# A minibinder for 5-carboxymethyl-2-hydroxymuconate Delta-isomerase, swap by swap

The target is bacterial 5-carboxymethyl-2-hydroxymuconate Delta-isomerase.

Target sequence: MRQHHNWQGQGLDLPVGKAVCVGRNYLDHIRELSNEVPEEALLFIKPASSLCDMHKPFAIPVNLGACHNELEVAVLIEKPLRRAKPEAVEAAVWGYGLALDLTLRDVQSGLKAKGHPWERAKAFDGSCPVSGFVPKADIDNPQQLAFNLHVNGDLRQQGNTAMMMRSIEELLAEISRSFTLQPGDIVLTGTPKGVGPLTPGDTLTASLAEQYSLTTKVKADD

Starting binder: SRLMEMLQEFVEIFEEVEAKGLTEEERRIFLRLLNRLEDEARRDRGPEKAEELRIVAYMRKRITQ

Here is the predicted structure of the unmutated complex.
Amino acid sequence: MRQHHNWQGQGLDLPVGKAVCVGRNYLDHIRELSNEVPEEALLFIKPASSLCDMHKPFAIPVNLGACHNELEVAVLIEKPLRRAKPEAVEAAVWGYGLALDLTLRDVQSGLKAKGHPWERAKAFDGSCPVSGFVPKADIDNPQQLAFNLHVNGDLRQQGNTAMMMRSIEELLAEISRSFTLQPGDIVLTGTPKGVGPLTPGDTLTASLAEQYSLTTKVKADD
Amino acid sequence: SRLMEMLQEFVEIFEEVEAKGLTEEERRIFLRLLNRLEDEARRDRGPEKAEELRIVAYMRKRITQ
Repeated sequence: MRQHHNWQGQGLDLPVGKAVCVGRNYLDHIRELSNEVPEEALLFIKPASSLCDMHKPFAIPVNLGACHNELEVAVLIEKPLRRAKPEAVEAAVWGYGLALDLTLRDVQSGLKAKGHPWERAKAFDGSCPVSGFVPKADIDNPQQLAFNLHVNGDLRQQGNTAMMMRSIEELLAEISRSFTLQPGDIVLTGTPKGVGPLTPGDTLTASLAEQYSLTTKVKADD
Repeated sequence: SRLMEMLQEFVEIFEEVEAKGLTEEERRIFLRLLNRLEDEARRDRGPEKAEELRIVAYMRKRITQ
């Protein structure tokens, strides 16, 4: 994947960059914070090679244990953000889309047990299928966006950005203090409950704002 | 409605956390989210608007007590 596209598949003048991701950013995760409330977001990065087109069939590894869905609203950056205040964030946003934060859960568990970095579980090739993007002008309120995932016709995840603990503006501002967001980078804003395994042959339907939808298939990566 | 489902989930999570002892950081998180849900309820044109706003007002009192 060499460039981002809008939801209709038209290319944007924005090269594929990194994905900056956040863990535990939905209200149902607040219980995990009760004893040690972190002042900083739990951040990790997927390189550009992890990103692939979610509108097309995408491959998952089949010999590395369970691969889980994590559907997230993705934010596309069009102007550099570095040490930005929340108020400056919107001007740098091109628009909004969907992404899957694919996770090799059994690999992750093994890495966690050894205190090892999680890149093999989170940043493998194709670990971030990403949709086309909706221009920000077509989104009335990005902090009140509905989204969902169906797997083989069954509702798997249902979310709304109103349930995020850190808002999009707060999250992007915080990220920009450690990681410059460049044009073409995306930010994955967290996943609601309902993560679970995918299987080759699964049909996925993902929806944003009750208006933008896509259907795709999961295939085996050899 | 979707908003009513979100408010019901909000209440359920709050009660679970409150039972374990609500920290000041958690209180601030709940208040910020409640403000967003209130904005959505005020824009609701459906028959559940009045009940949504009643839940919001009740939860605001509980969180700020």

Every structure and outcome here is computed, and none has been measured in an experiment.

## The hydrophobic center and its neighbors

Round 1 takes the starting binder as its template, the best design so far. Which way does F30I+R32M shift affinity?

Prediction: Downward; affinity likely drops. The binder's Phe30 rests against the target's Leu27 and Ile30, and the smaller isoleucine reaches only the latter. Replacing the binder's Arg32 also ends a faint contact with the target's Glu170. Either loss could matter.

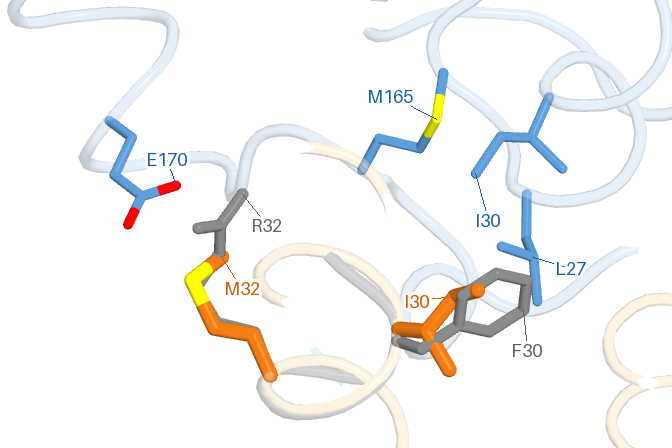
F30I+R32M near the target's Leu27, Ile30, Met165 and Glu170, with old side chains in gray, new ones in orange and target residues in blue. Throughout, dashed lines are the polar contacts of just the one model drawn; the description keeps to bonds found in a majority of the models.

Round 2. What is your call on L33Y+E40Q: keep, cut or indifferent?

Prediction: Cut; modelled binding is far worse. The binder's Leu33 sits against the target's Leu27 and Met163, while its Glu40 only grazes the target. The variant cannot be placed reliably, so its contacts are unknown. Tyrosine may be too large or polar here, though the swaps are not tested separately.

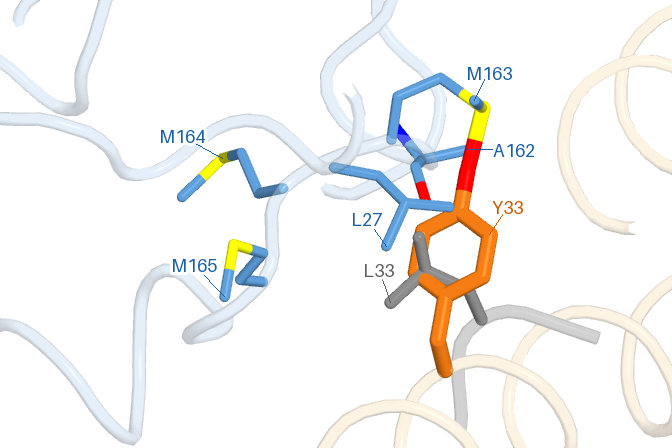
L33Y beside the target's Leu27 and Ala162 through Met165.

Round 3. What binding outcome do you expect from E26S+R36F?

Prediction: Probably diminished binding. The binder's Arg36 hydrogen bonds to the target backbone at Thr161, Ala162 and Met164. Phenylalanine leans on the target's Gln144 and Ala162, but its ring cannot make those bonds. Serine also gives up the contact between the binder's Glu26 and the target's Ile30, and the whole binder shifts.

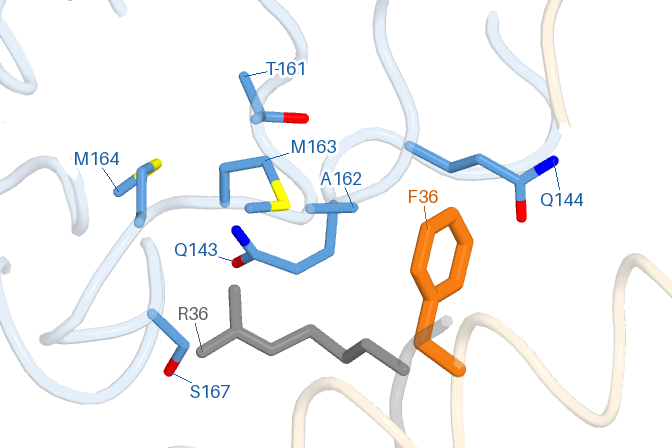
R36F with the target's Gln144 and Thr161 through Met164.

Round 4. Is F10G+L37V predicted to strengthen or weaken binding?

Prediction: It should weaken it greatly. The binder's Phe10 covers the target's Leu27, and its Leu37 meets the target's Met163. Glycine hardly reaches either, and valine makes no lasting contact. Lost hydrophobic burial is a likely cause, and glycine may also loosen the first helix.

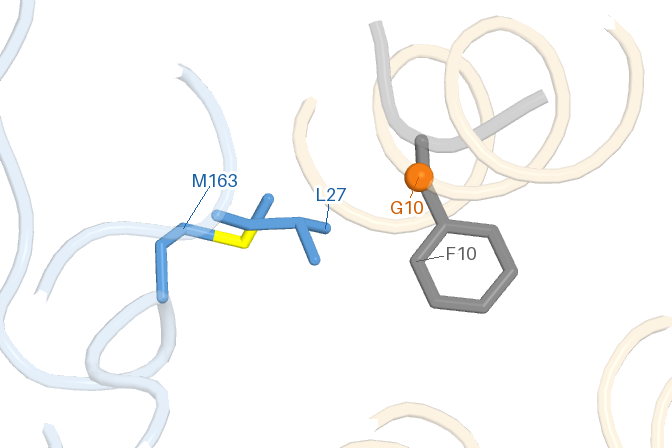
F10G opposite the target's Leu27 and Met163.

Round 5. In which direction does V17M+F30N move affinity?

Prediction: Downward; affinity likely falls. The binder's Met17 settles on the target's Ile30, which valine only skimmed. Its Asn30, however, retains just a trace of phenylalanine's contact with the target's Leu27 and none with Ile30. A polar amide is probably a poor partner for that greasy surface.

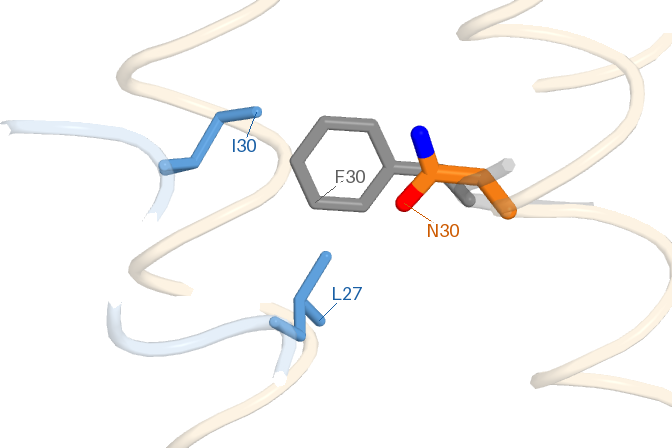
F30N facing the target's Leu27 and Ile30.

## The polar rim and the exposed backbone

Round 6. Would you keep E9R, cut it or call it indifferent?

Prediction: Cut; computed binding worsens. The binder's Glu9 forms a salt bridge with the target's Lys193 while lying near the like-charged Asp28. Arginine reverses this, pairing with Asp28 and pressing its positive side chain against Lys193. The result suggests that complementing the lysine is worth more.

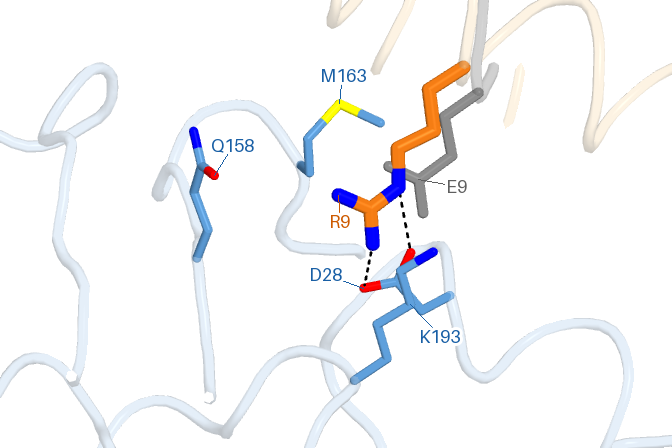
E9R among the target's Asp28, Gln158, Met163 and Lys193.

Round 7. What should D39S do to binding?

Prediction: Probably leave it unchanged. Aspartate and serine at binder position 39 both merely brush the target's Gln144, so on this template there seems to be little to lose.

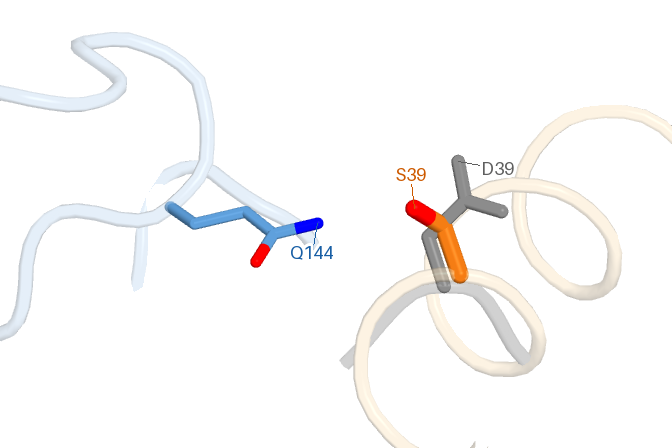
D39S next to the target's Gln144.

Round 8. Does E26V+R36Q strengthen or weaken modelled binding?

Prediction: Neither; it stays about the same. The binder's Val26 preserves the contact with the target's Ile30 and adds one with Glu36. The binder's Gln36 loses some of arginine's bonds but still hydrogen bonds to the target backbone at Ala162, and its own backbone bonds to Gln144. Retaining these kinds of contact may be what separates this pair from E26S+R36F.

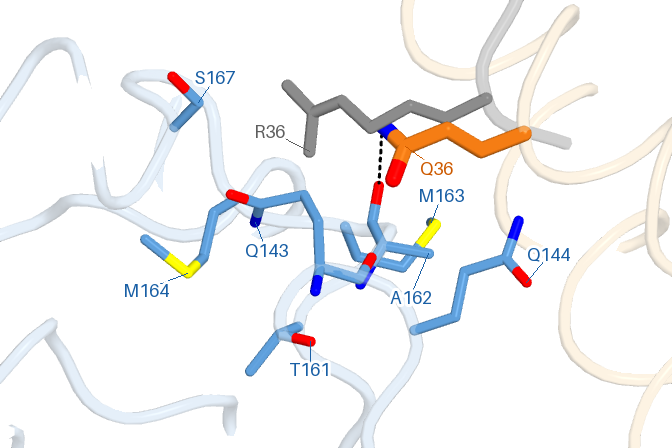
R36Q with the target's Gln143, Gln144 and Thr161 through Met164.

Round 9. Where does R2H send affinity?

Prediction: In neither direction; affinity is likely unchanged. The binder's Arg2 makes a salt bridge with the target's Glu210, whereas histidine lies against the target's Gln158 and hydrogen bonds to it. One polar partnership appears to pay for the other, and the starting binder remains the template.

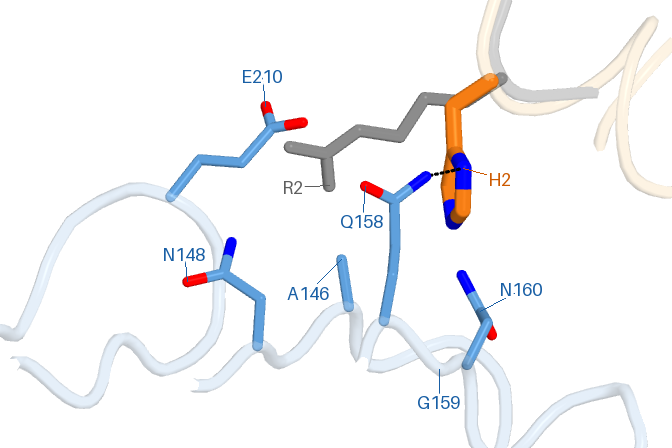
R2H near the target's Asn148, Gln158, Asn160 and Glu210.

Round 10. Keep, cut or indifferent: how do you judge E40M?

Prediction: Keep; modelled binding improves greatly. The binder's Glu40 scarcely meets the target's Gln144 and Ala162, but methionine lies snugly along Gln144. A flexible, uncharged chain can plausibly cover this surface without the cost of stripping water from a carboxylate. Elsewhere, the binder's Asp39 gains a hydrogen bond to Gln144, its Lys20 a backbone hydrogen bond to the target's Asn35, and its Ile13 a contact with the target's Arg31. E40M joins the template.

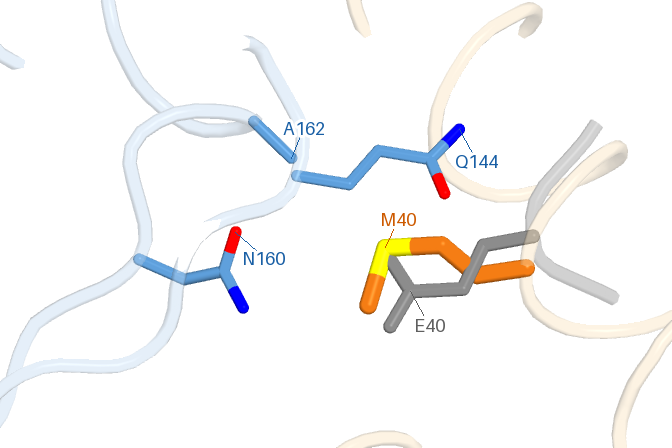
E40M beside the target's Gln144, Asn160 and Ala162.

## The turn and the helix faces

Round 11. What is the expected outcome of K20E+G21N?

Prediction: Probably unchanged binding. The binder's Lys20 and Gly21, where the first helix runs into a loop, lose their backbone hydrogen bond and glancing contact, respectively, with the target's Asn35. That bond therefore seems an unlikely source of the previous round's gain.

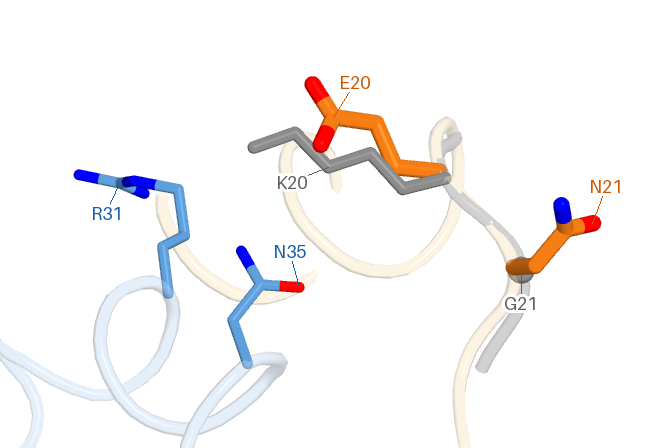
K20E+G21N near the target's Arg31 and Asn35.

Round 12. Should I29F+M40L strengthen or weaken binding?

Prediction: It is expected to weaken it sharply. The binder's Phe29 keeps isoleucine's contacts with the target's Val37 and Met165 and adds Leu27 and Ile30. Its Leu40 still meets the target's Gln144. However, the binder's Glu26 leaves Ile30, and its Asp39 no longer bonds to Gln144. The ring may crowd its neighbors, or branched leucine may fit less well than methionine; the contacts do not settle it.

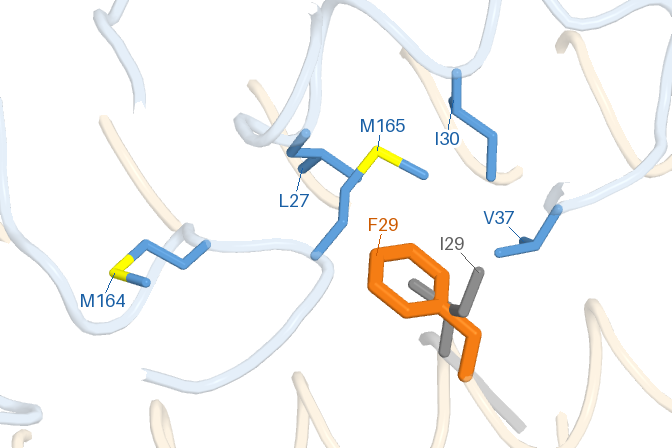
I29F among the target's Leu27, Ile30, Val37, Met164 and Met165.

Round 13. Which way does affinity go with R36I?

Prediction: Downward; affinity likely drops steeply. In this template, the binder's Arg36 hydrogen bonds to the target backbone at Ala162 and Met164. Isoleucine touches the target's Gln144 and Ala162 but has no side-chain donor, and the binder's Phe10 also comes off the target's Leu27. Because this swap comes alone, it gives good reason to infer that the backbone bonds anchor the binder.

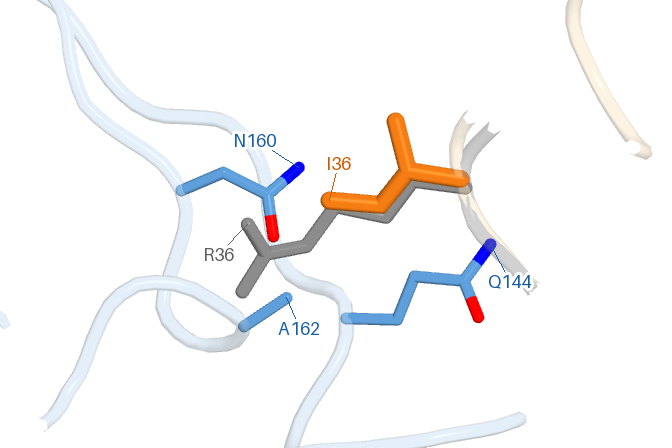
R36I by the target's Gln144, Asn160 and Ala162, with the old binder superimposed on the new placement.

Round 14. Is A57E a keep, a cut or a matter of indifference?

Prediction: Indifferent; computed binding is flat. Position 57 lies on the binder's third helix, where neither alanine nor glutamate engages the target in any sustained way.

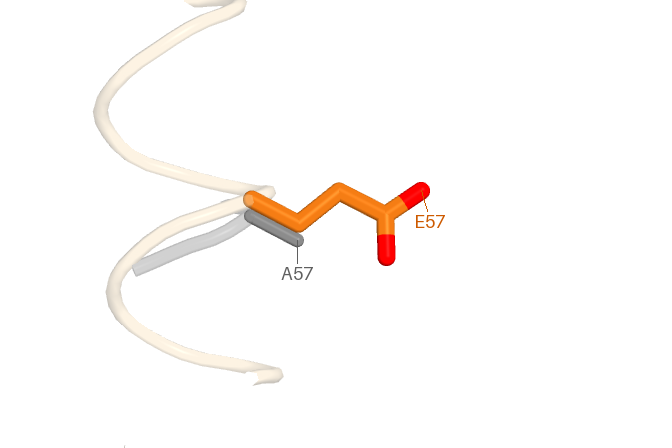
A57E, with no target residue near enough to be drawn.

## Around the target's Leu27 and Met163

Round 15. What do you expect M6G+F10Y to do?

Prediction: Probably much diminished binding. The binder's Met6 lies across the target's Asn160 and Met163, and glycine gives up nearly all of that. Its Tyr10 keeps phenylalanine's contact with the target's Leu27 and reaches Met163, but the binder changes position. Lost packing, a floppier helix or the added hydroxyl could each contribute.

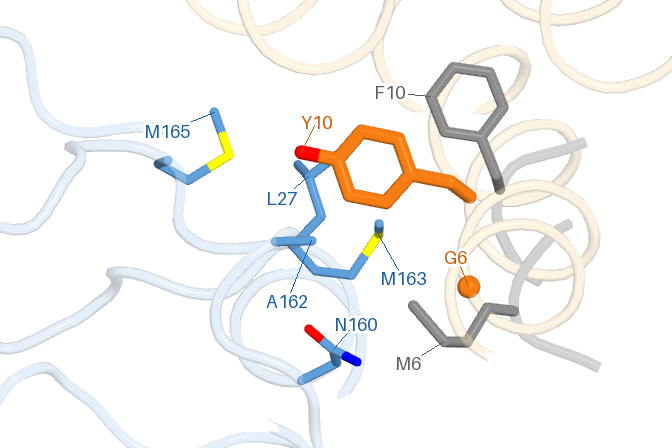
M6G+F10Y with the target's Leu27, Asn160, Ala162, Met163 and Met165.

Round 16. Is E25R+L33I expected to strengthen or weaken binding?

Prediction: It should strengthen it. The binder's Glu25 rests on the target's Val37. Arginine instead reaches the target's Leu33 and forms a salt bridge with its Glu39, despite the like charge of the target's Arg166 nearby. The binder's Ile33 keeps leucine's partners, the target's Leu27 and Met163, and its Arg32 gains a salt bridge to the target's Glu170. The new charge pairs, a subtly better fit or both may be responsible. Both swaps join the template.

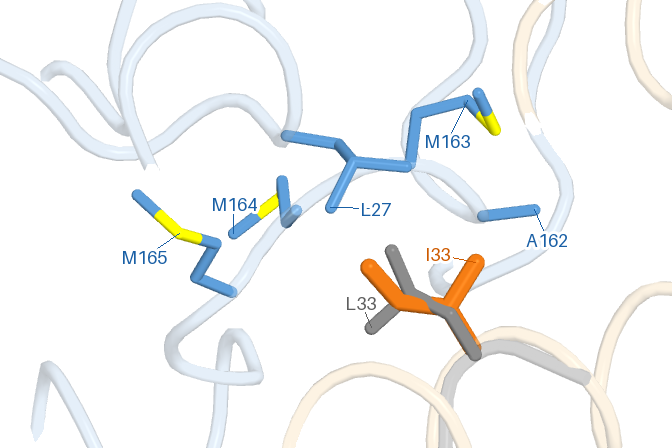
L33I against the target's Leu27 and Ala162 through Met165.

Round 17. In which direction does I33F push affinity?

Prediction: Downward; affinity likely falls a long way. The binder's Phe33 spreads beyond the target's Leu27 and Met163 to Met164 and Met165. Meanwhile, the binder's Leu37 loses Met163 and its Arg36 loses the target's Gln143. The ring probably overfills the site, a reading that also fits the tyrosine variant in round 2.

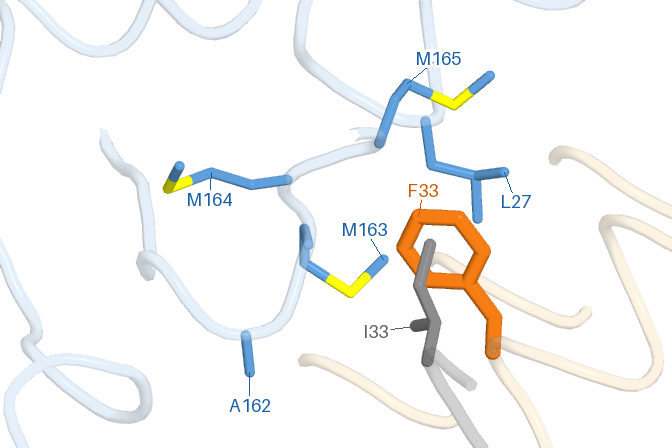
I33F amid the target's Leu27, Met163, Met164 and Met165.

Round 18. What is your verdict on I33L+D39K: keep, cut or indifferent?

Prediction: Cut; modelled binding worsens. Restoring the binder's Leu33 preserves contact with the target's Leu27 and Met163, but its Lys39 lacks aspartate's hydrogen bond to the target's Gln144. That bond was absent when D39S proved neutral, so position 39 may matter more now. The return to leucine could also carry a cost.

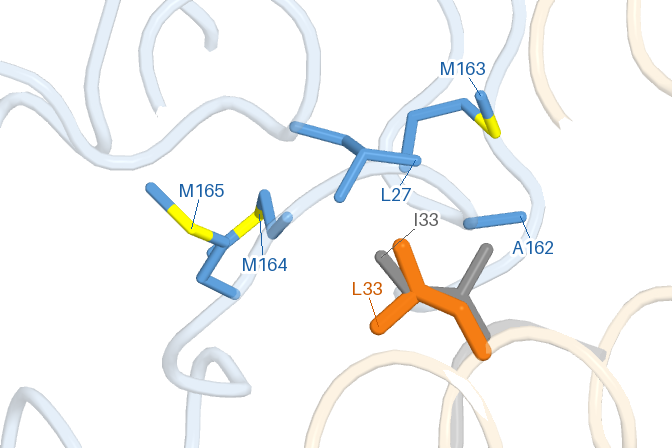
I33L alongside the target's Leu27 and Ala162 through Met165.

## The interface as a whole

The best design overall carries E25R+L33I+E40M. It is predicted to bind far better than the starting binder, and its interface is modelled with confidence.

Final binder: SRLMEMLQEFVEIFEEVEAKGLTERERRIFLRILNRLEDMARRDRGPEKAEELRIVAYMRKRITQ

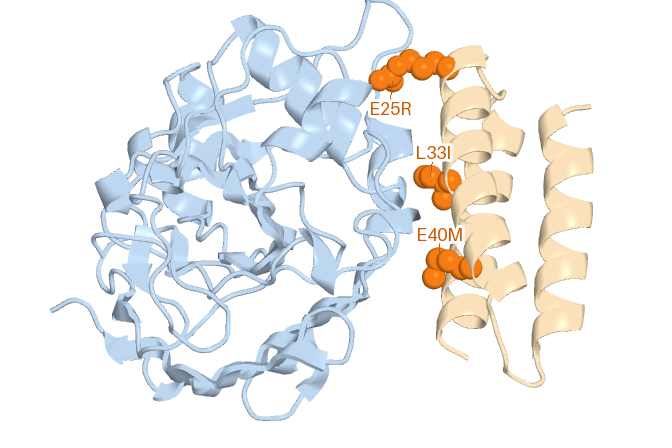
The final complex, with the target in pale blue, the binder in pale orange and the side chains that differ from the start as orange spheres.

What does this target want from a binder? The predictions favor a close hydrophobic fit over its Leu27, Ile30, Met163 and Met165. The binder supplies this with Met6, Phe10 and Ile13 on its first helix and Ile29, Phe30, Ile33 and Leu37 on its second. Position 33 appears to need a medium-sized aliphatic side chain.

Beside that patch, they favor a hydrogen bond donor at binder position 36 that reaches the target backbone around Ala162. Arginine serves, and glutamine is tolerated alongside E26V. Methionine at binder position 40, against the target's Gln144, is the one gain traced to a single swap, and the binder's Asp39 bonds to the same glutamine. At the rim, the favored design has Arg25 and Arg32 facing the target's Glu39 and Glu170. Glutamate is preferred to arginine at binder position 9, although its salt bridge is absent from the final model.

The predictions argue against purely hydrophobic residues at binder position 36. On the less certain evidence of paired swaps, they also discourage aromatic rings at 29 or 33, glycine at 6 or 10, and smaller side chains at 30 or 37. Touching more of the target is not enough: the favored side chains fill their own sites while leaving the central contacts in place.